Researcher: The target is an antibiotic biosynthesis monooxygenase from Planctomycetaceae: MIYVNVLLTVREAADVPEIRQLLQKQGELSRAEPGCLRFEVYQSKNDSKVFILNEHWESQTALDAHRLAEAYTTIYVPRVLPRVDRVPHPSGLVQ

The starting design is a 65-residue minibinder: NPFIDYILYRLERARTLEQLIDLVLETRARIQEAKRAGASREEIEETKALLMEVIDRFEEPAAAQ

In silico complex, binder last:
Amino acid sequence: MIYVNVLLTVREAADVPEIRQLLQKQGELSRAEPGCLRFEVYQSKNDSKVFILNEHWESQTALDAHRLAEAYTTIYVPRVLPRVDRVPHPSGLVQ
Amino acid sequence: NPFIDYILYRLERARTLEQLIDLVLETRARIQEAKRAGASREEIEETKALLMEVIDRFEEPAAAQ
């Protein structure tokens, strides 16, 4: 099991509505990918520029395939990443 | 492989996010073209490994083993 939590902060407030829609589409596509066990997108109620991606992948192979897939290569990289500050947190589950 | 050499040459010299994005899109397009053309599994996997190298420029440290 691979866990990744990603903090995204949109740089320009005017971009927030479009980034929200893009992340929604990215989540939709990613959840349909083989080996995706969870892909949830959260927007902070305290700061509307802040988004959190909560990702569960069944294996490193599934995560590698995700990074080559449609959502990542056609939405995330070209349309989201240029407009956000990104802080990824690969994570371990604390139970 | 001339395509792989060309992308690696550009990756080494990339200075902007726009340049890295272009490399992602070009390498992805090559994978799709190779699949449509019936390229060998080895050729497709080599090109996928190249795409991962380009993407690793975005994903450190999350992508590292």
């Amino acid at each position: 099991m691979i866990y990744v939590n990603v903090l995204l902060t949109v740089r320009e407030a005017a971009d927030v509505p479009e980034i929200r829609q893009l992340l929604q589409k990215q989540g939709e596509l990613s959840r349909a990918e083989p080996g995706c066990l969870r892909f949830e997108v959260y927007q902070s109620k305290n700061d509307s520029k802040v988004f959190i991606l909560n990702e569960h992948w069944e294996s490193q192979t599934a995560l590698d395939a995700h990074r080559l897939a449609e959502a990542y290569t056609t939405i995330y990289v070209p349309r989201v990443l240029p407009r956000v500050d990104r802080v990824p947190h690969p994570s371990g589950l604390v139970q | 492989n001339p395509f792989i050499d060309y992308i690696l040459y550009r990756l080494e010299r990339a200075r902007t996010l726009e340049q890295l994005i272009d490399l992602v899109l070009e390498t992805r397009a090559r994978i799709q073209e190779a699949k449509r053309a019936g390229a060998s599994r080895e050729e497709i996997e080599e090109t996928k490994a190249l795409l991962m190298e380009v993407i690793d420029r975005f994903e450190e440290p999350a992508a590292a083993q």

How does it sit?

Modeller: The structures and effects on binding here are all model predictions, with no experiment behind them. On binder helix 2, Leu17, Ile21 and Val24 cover a patch formed by target Thr73, Val77, Pro78 and Pro82, while Arg28 hydrogen-bonds to target Thr73. On binder helix 3, Leu51 and Met52 meet target Leu68, Ile55 lies against target Arg67 and Tyr72, and Phe58 and Glu59 add hydrophobic and charged contacts.

Researcher: What happens with F58W and E59K together?

Modeller: Binder Phe58 rests on target Val77 and Leu81; Glu59 forms salt bridges with target Arg67 and Arg86 and a hydrogen bond with Tyr72. Predicted affinity decreases, and the mutant cannot be placed reliably. Lysine may be repelled by the arginines, but the two mutations are not separated here.

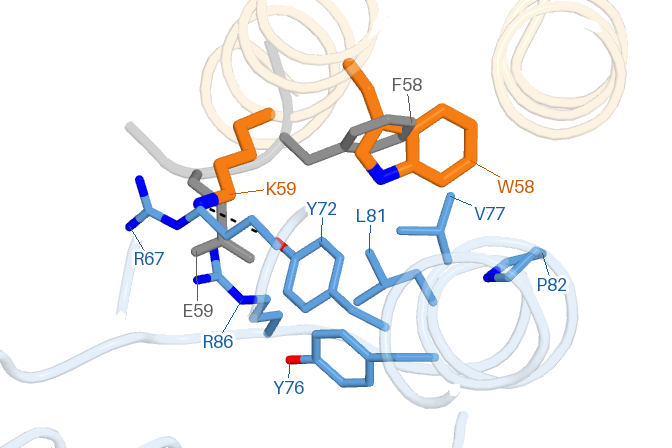
E59K and F58W near target Arg67, Tyr72, Val77, Leu81 and Arg86, with old side chains gray, new ones orange and target residues blue. The close-ups each come from a single predicted structure, whose polar contacts are dashed; some don't hold up in repeat predictions, and the text doesn't count them.

Researcher: And V24A, from the starting design?

Modeller: Binder Val24 touches target Thr73 and Val77. The mutation is predicted to impair binding and leaves the docking uncertain. Alanine is probably too short to fill that space.

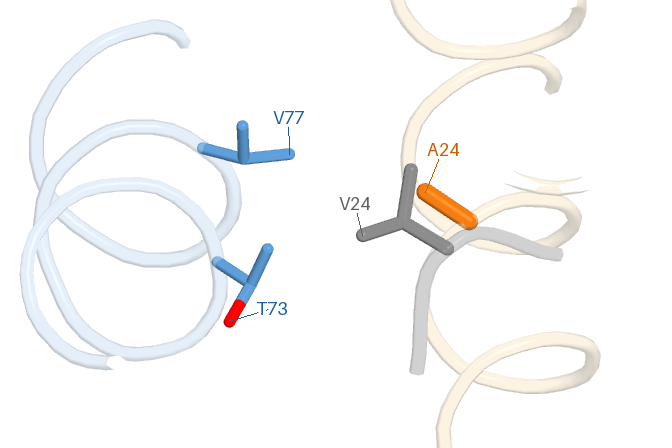
V24A beside target Thr73 and Val77.

Researcher: What about E59K with A63T?

Modeller: Binder Glu59 pairs with the two target arginines, while Ala63 only grazes target Arg67. This mutant underperforms in silico, with no dependable placement. Charge reversal is again a suspect, though threonine could contribute.

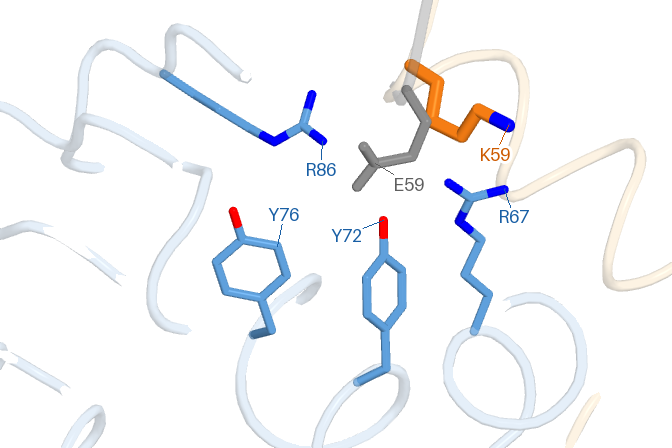
E59K near target Arg67, Tyr72, Tyr76 and Arg86.

Researcher: K48L with F58D?

Modeller: On helix 3, binder Lys48 brushes target Leu68, and Phe58 covers target Val77 and Leu81. Predicted affinity decreases, and no clear binding mode emerges. Burying a carboxylate against hydrophobic residues would plausibly be costly, but neither mutation is isolated.

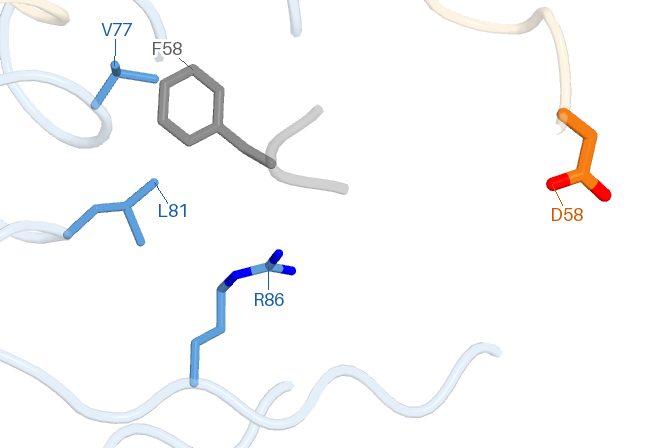
F58D laid onto the earlier pose, near target Val77, Leu81 and Arg86.

Researcher: How does R28D fare?

Modeller: Binder Arg28 lies along target Thr73 and Thr74, hydrogen-bonding to the former. The change is predicted to impair binding, and the arrangement becomes uncertain. Aspartate probably lacks the reach and may be repelled by nearby target Glu70.

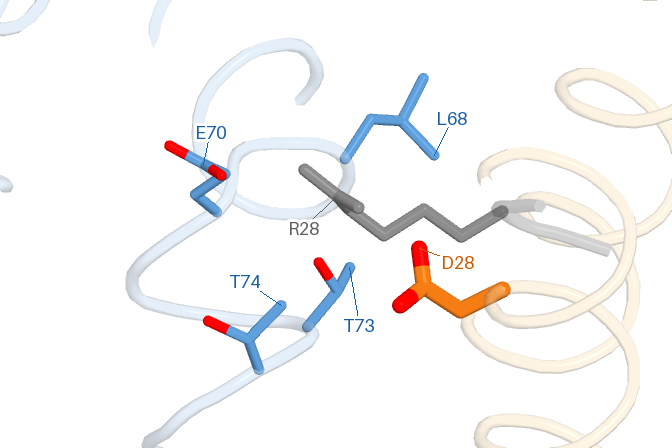
R28D near target Leu68, Glu70, Thr73 and Thr74.

Researcher: And A34M?

Modeller: Binder Ala34, on helix 2, has no lasting contact with the target. The mutant outperforms the start in silico and becomes the best design so far. Methionine makes no steady contact either, so the contacts do not explain the gain.

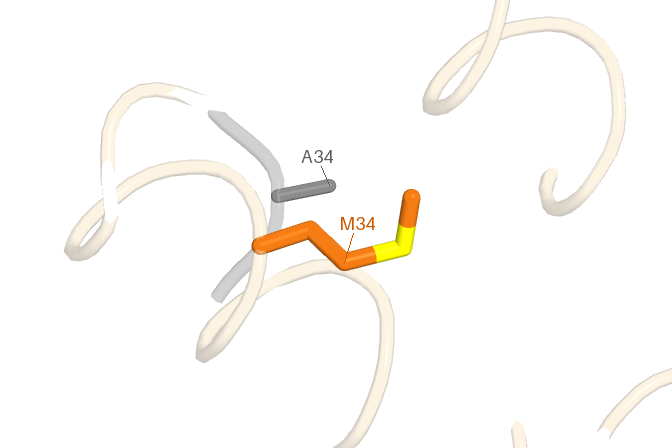
A34M, with no target residue close enough to draw.

Researcher: Keeping A34M, what if D5P and P61L are added?

Modeller: Neither Asp5 on binder helix 1 nor Pro61 on helix 3 steadily touches the target. Predicted affinity increases greatly, making this the best design so far. The new residues also stay off the target, but contacts shift elsewhere. Relative to the A34M design, binder Leu17 moves from target Leu81 to Pro82, Arg28 gains target Glu70, Met52 gains target Arg67, and Ile21 loses target Val77 and Pro82. Removing a proline may steady the end of helix 3, although neither mutation can be credited alone.

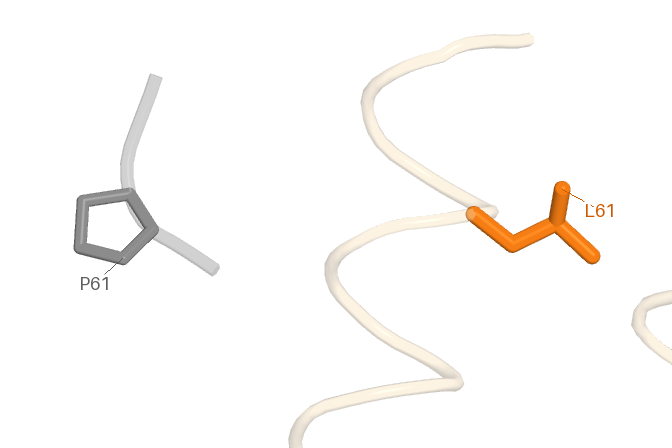
P61L, with the old binder laid onto the new pose and no target residue close enough to draw.

Researcher: With all three carried forward, what does R28Y do?

Modeller: Binder Arg28 now touches target Glu70 and Thr74 and hydrogen-bonds to Thr73. Predicted affinity is about unchanged, so arginine stays. Tyrosine lies against target Ala69, Glu70, Thr73 and Thr74, while binder Leu17 loses target Pro82. Broader packing may offset the missing hydrogen bond.

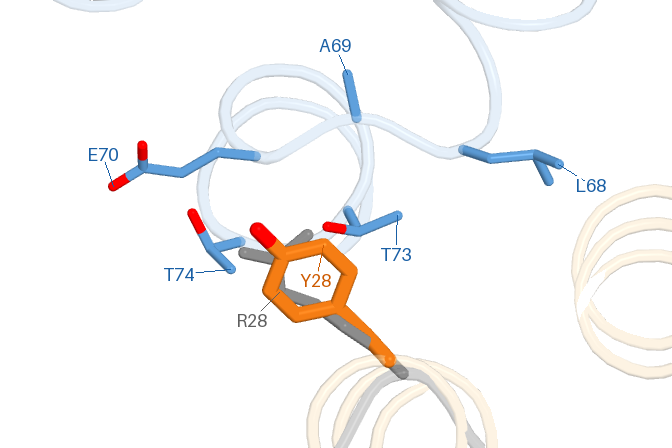
R28Y near target Ala69, Glu70, Thr73 and Thr74.

Researcher: What about F58W by itself?

Modeller: Binder Phe58 sits against target Val77, Leu81 and Pro82. In silico, the mutant underperforms the best design so far by a wide margin. Tryptophan keeps target Val77 and Leu81, but both it and binder Leu17 lack the contact with target Pro82. The larger ring probably fits this patch poorly.

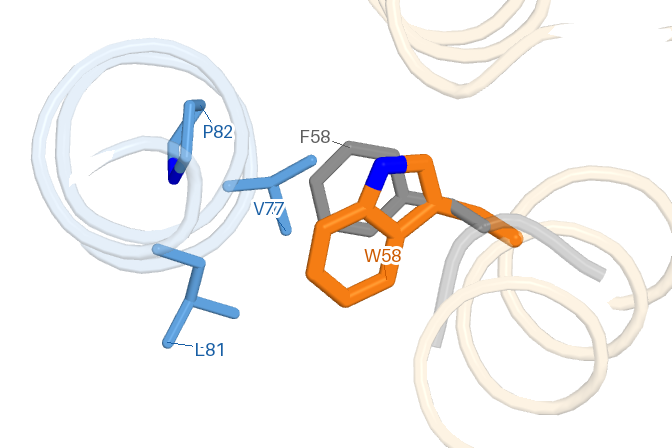
F58W beside target Val77, Leu81 and Pro82.

Researcher: And D56E?

Modeller: Binder Asp56, on helix 3, forms a salt bridge with target Arg67. Predicted affinity decreases. Glutamate only skims that arginine, binder Ile55 loses contact with it, and binder Arg28 loses its hydrogen bond to target Thr73. Since the charge is the same, the extra length probably spoils the geometry.

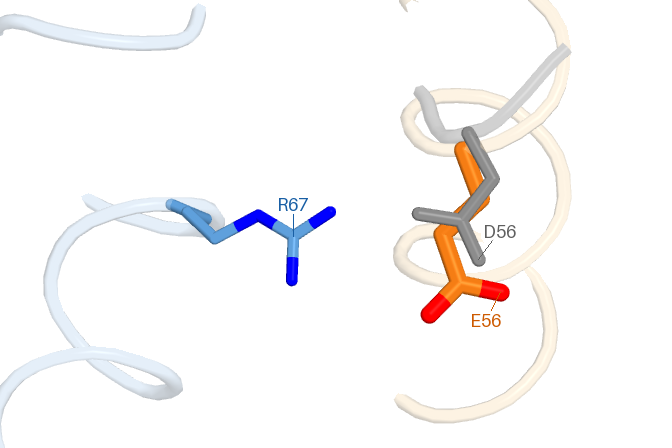
D56E beside target Arg67.

Researcher: What follows from E59Y?

Modeller: Binder Glu59 pairs with target Arg67 and hydrogen-bonds to target Tyr72. The mutation is predicted to impair binding severely, leaving no trustworthy pose. A bulky, neutral ring presumably cannot stand in for the carboxylate.

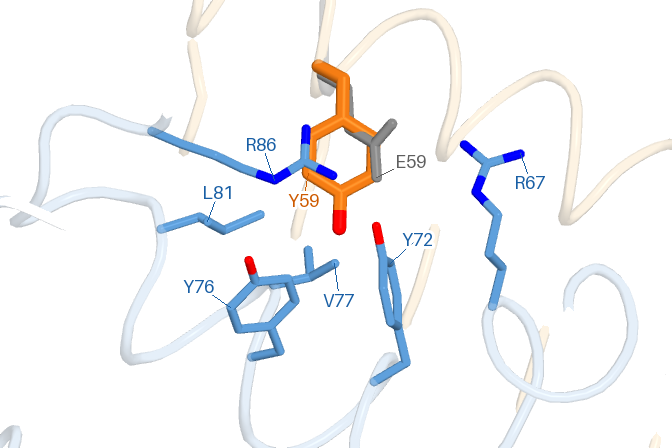
E59Y laid onto the earlier pose, near target Arg67, Tyr72 and Arg86.

Researcher: L51F together with D56P?

Modeller: Binder Leu51 leans on target Leu68, and Asp56 pairs with target Arg67. Predicted affinity decreases sharply, and the placement is unresolved. Proline removes the charge and may kink helix 3, while phenylalanine may crowd target Leu68; either could be responsible.

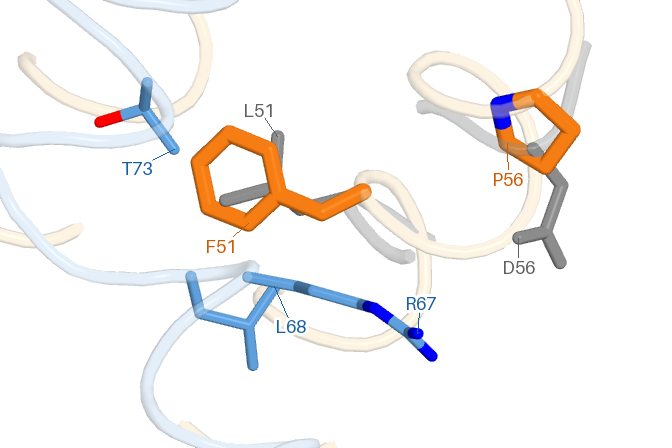
L51F and D56P near target Arg67, Leu68 and Thr73.

Researcher: How about L25A?

Modeller: Binder Leu25, on helix 2, just reaches target Thr73 and Thr74. The mutant roughly matches the best design so far in silico and is not kept. Alanine has no steady target contact, and binder Arg28 loses target Glu70, apparently at little cost.

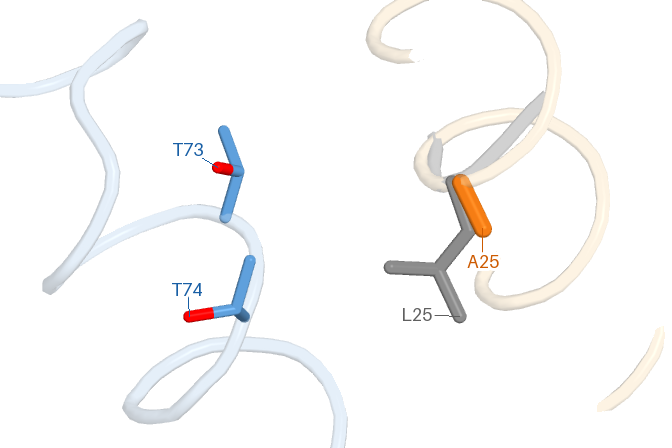
L25A near target Thr73 and Thr74.

Researcher: And L25S?

Modeller: This replaces the same leucine at the edge of the two target threonines. Predicted affinity holds about level, and leucine stays. Serine makes no lasting contact either, suggesting that this position contributes little.

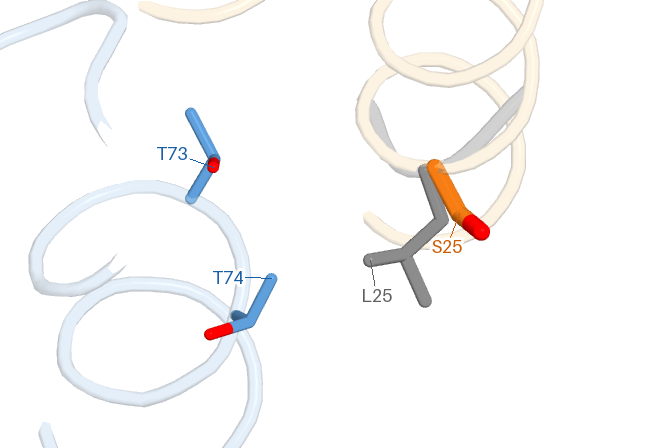
L25S near target Thr73 and Thr74.

Researcher: What do I21M and R28K do together?

Modeller: Binder Ile21 touches target Pro78, and Arg28 engages target Glu70, Thr73 and Thr74. The pair is predicted to impair binding greatly. Yet methionine keeps target Pro78, lysine bonds to target Thr73 and forms a salt bridge with Glu70, and binder Ala62 gains target Leu81 and a backbone hydrogen bond to target Arg11. Binder Val24 does lose target Thr73, but the contacts do not readily explain so large a drop.

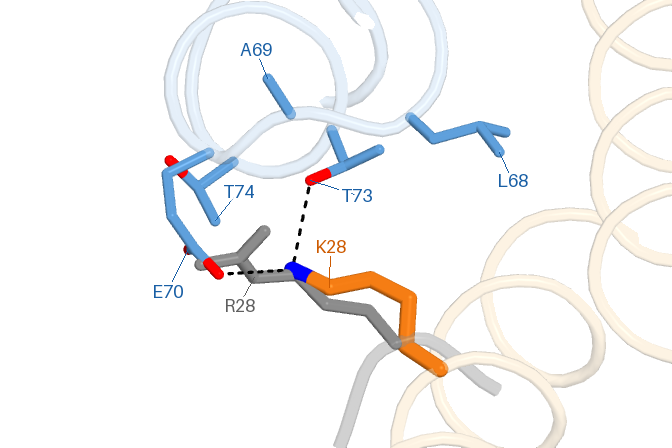
R28K near target Glu70, Thr73 and Thr74.

Researcher: And F58L with E59R?

Modeller: Binder Phe58 covers target Val77, Leu81 and Pro82, while Glu59 holds target Arg67 and Tyr72. The mutant underperforms heavily in silico. It adopts a different pose, with leucine on target Arg67 and the new arginine touching target Gln60 and pairing with Asp64. Losing both the ring and the acid probably undermines the original fit.

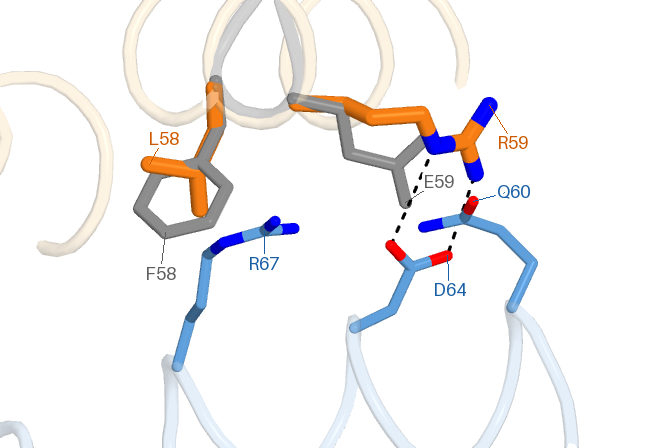
E59R and F58L near target Gln60, Asp64 and Arg67, with the old binder laid onto the new pose.

Researcher: Which design is best overall?

Modeller: The one carrying D5P, A34M and P61L, which far outperforms the start in silico and has a confidently predicted interface: NPFIPYILYRLERARTLEQLIDLVLETRARIQEMKRAGASREEIEETKALLMEVIDRFEELAAAQ

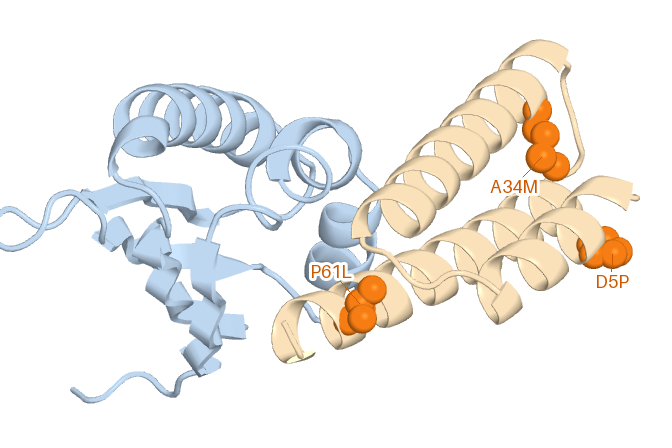
The final complex, with the target pale blue, the binder pale orange and the side chains changed by D5P, A34M and P61L as orange spheres.

Researcher: So what does this target want from a binder?

Modeller: The predictions favor acids facing target Arg67: a short aspartate at binder position 56, and a glutamate at 59 that also reaches target Tyr72. They favor phenylalanine at 58 against target Val77, Leu81 and Pro82, valine over alanine at 24, and arginine or tyrosine at 28 beside target Thr73. Binder Leu17 and Ile21 cover the target's Pro82 and Pro78, and binder Leu51 and Met52 its Leu68, though none is varied alone. Position 25 tolerates small residues.

They disfavor tryptophan at 58, aspartate at 28, glutamate at 56 and losing the acid at 59, and a proline at 56 is suspect. The predicted gains come from keeping the contact residues and changing positions away from the interface.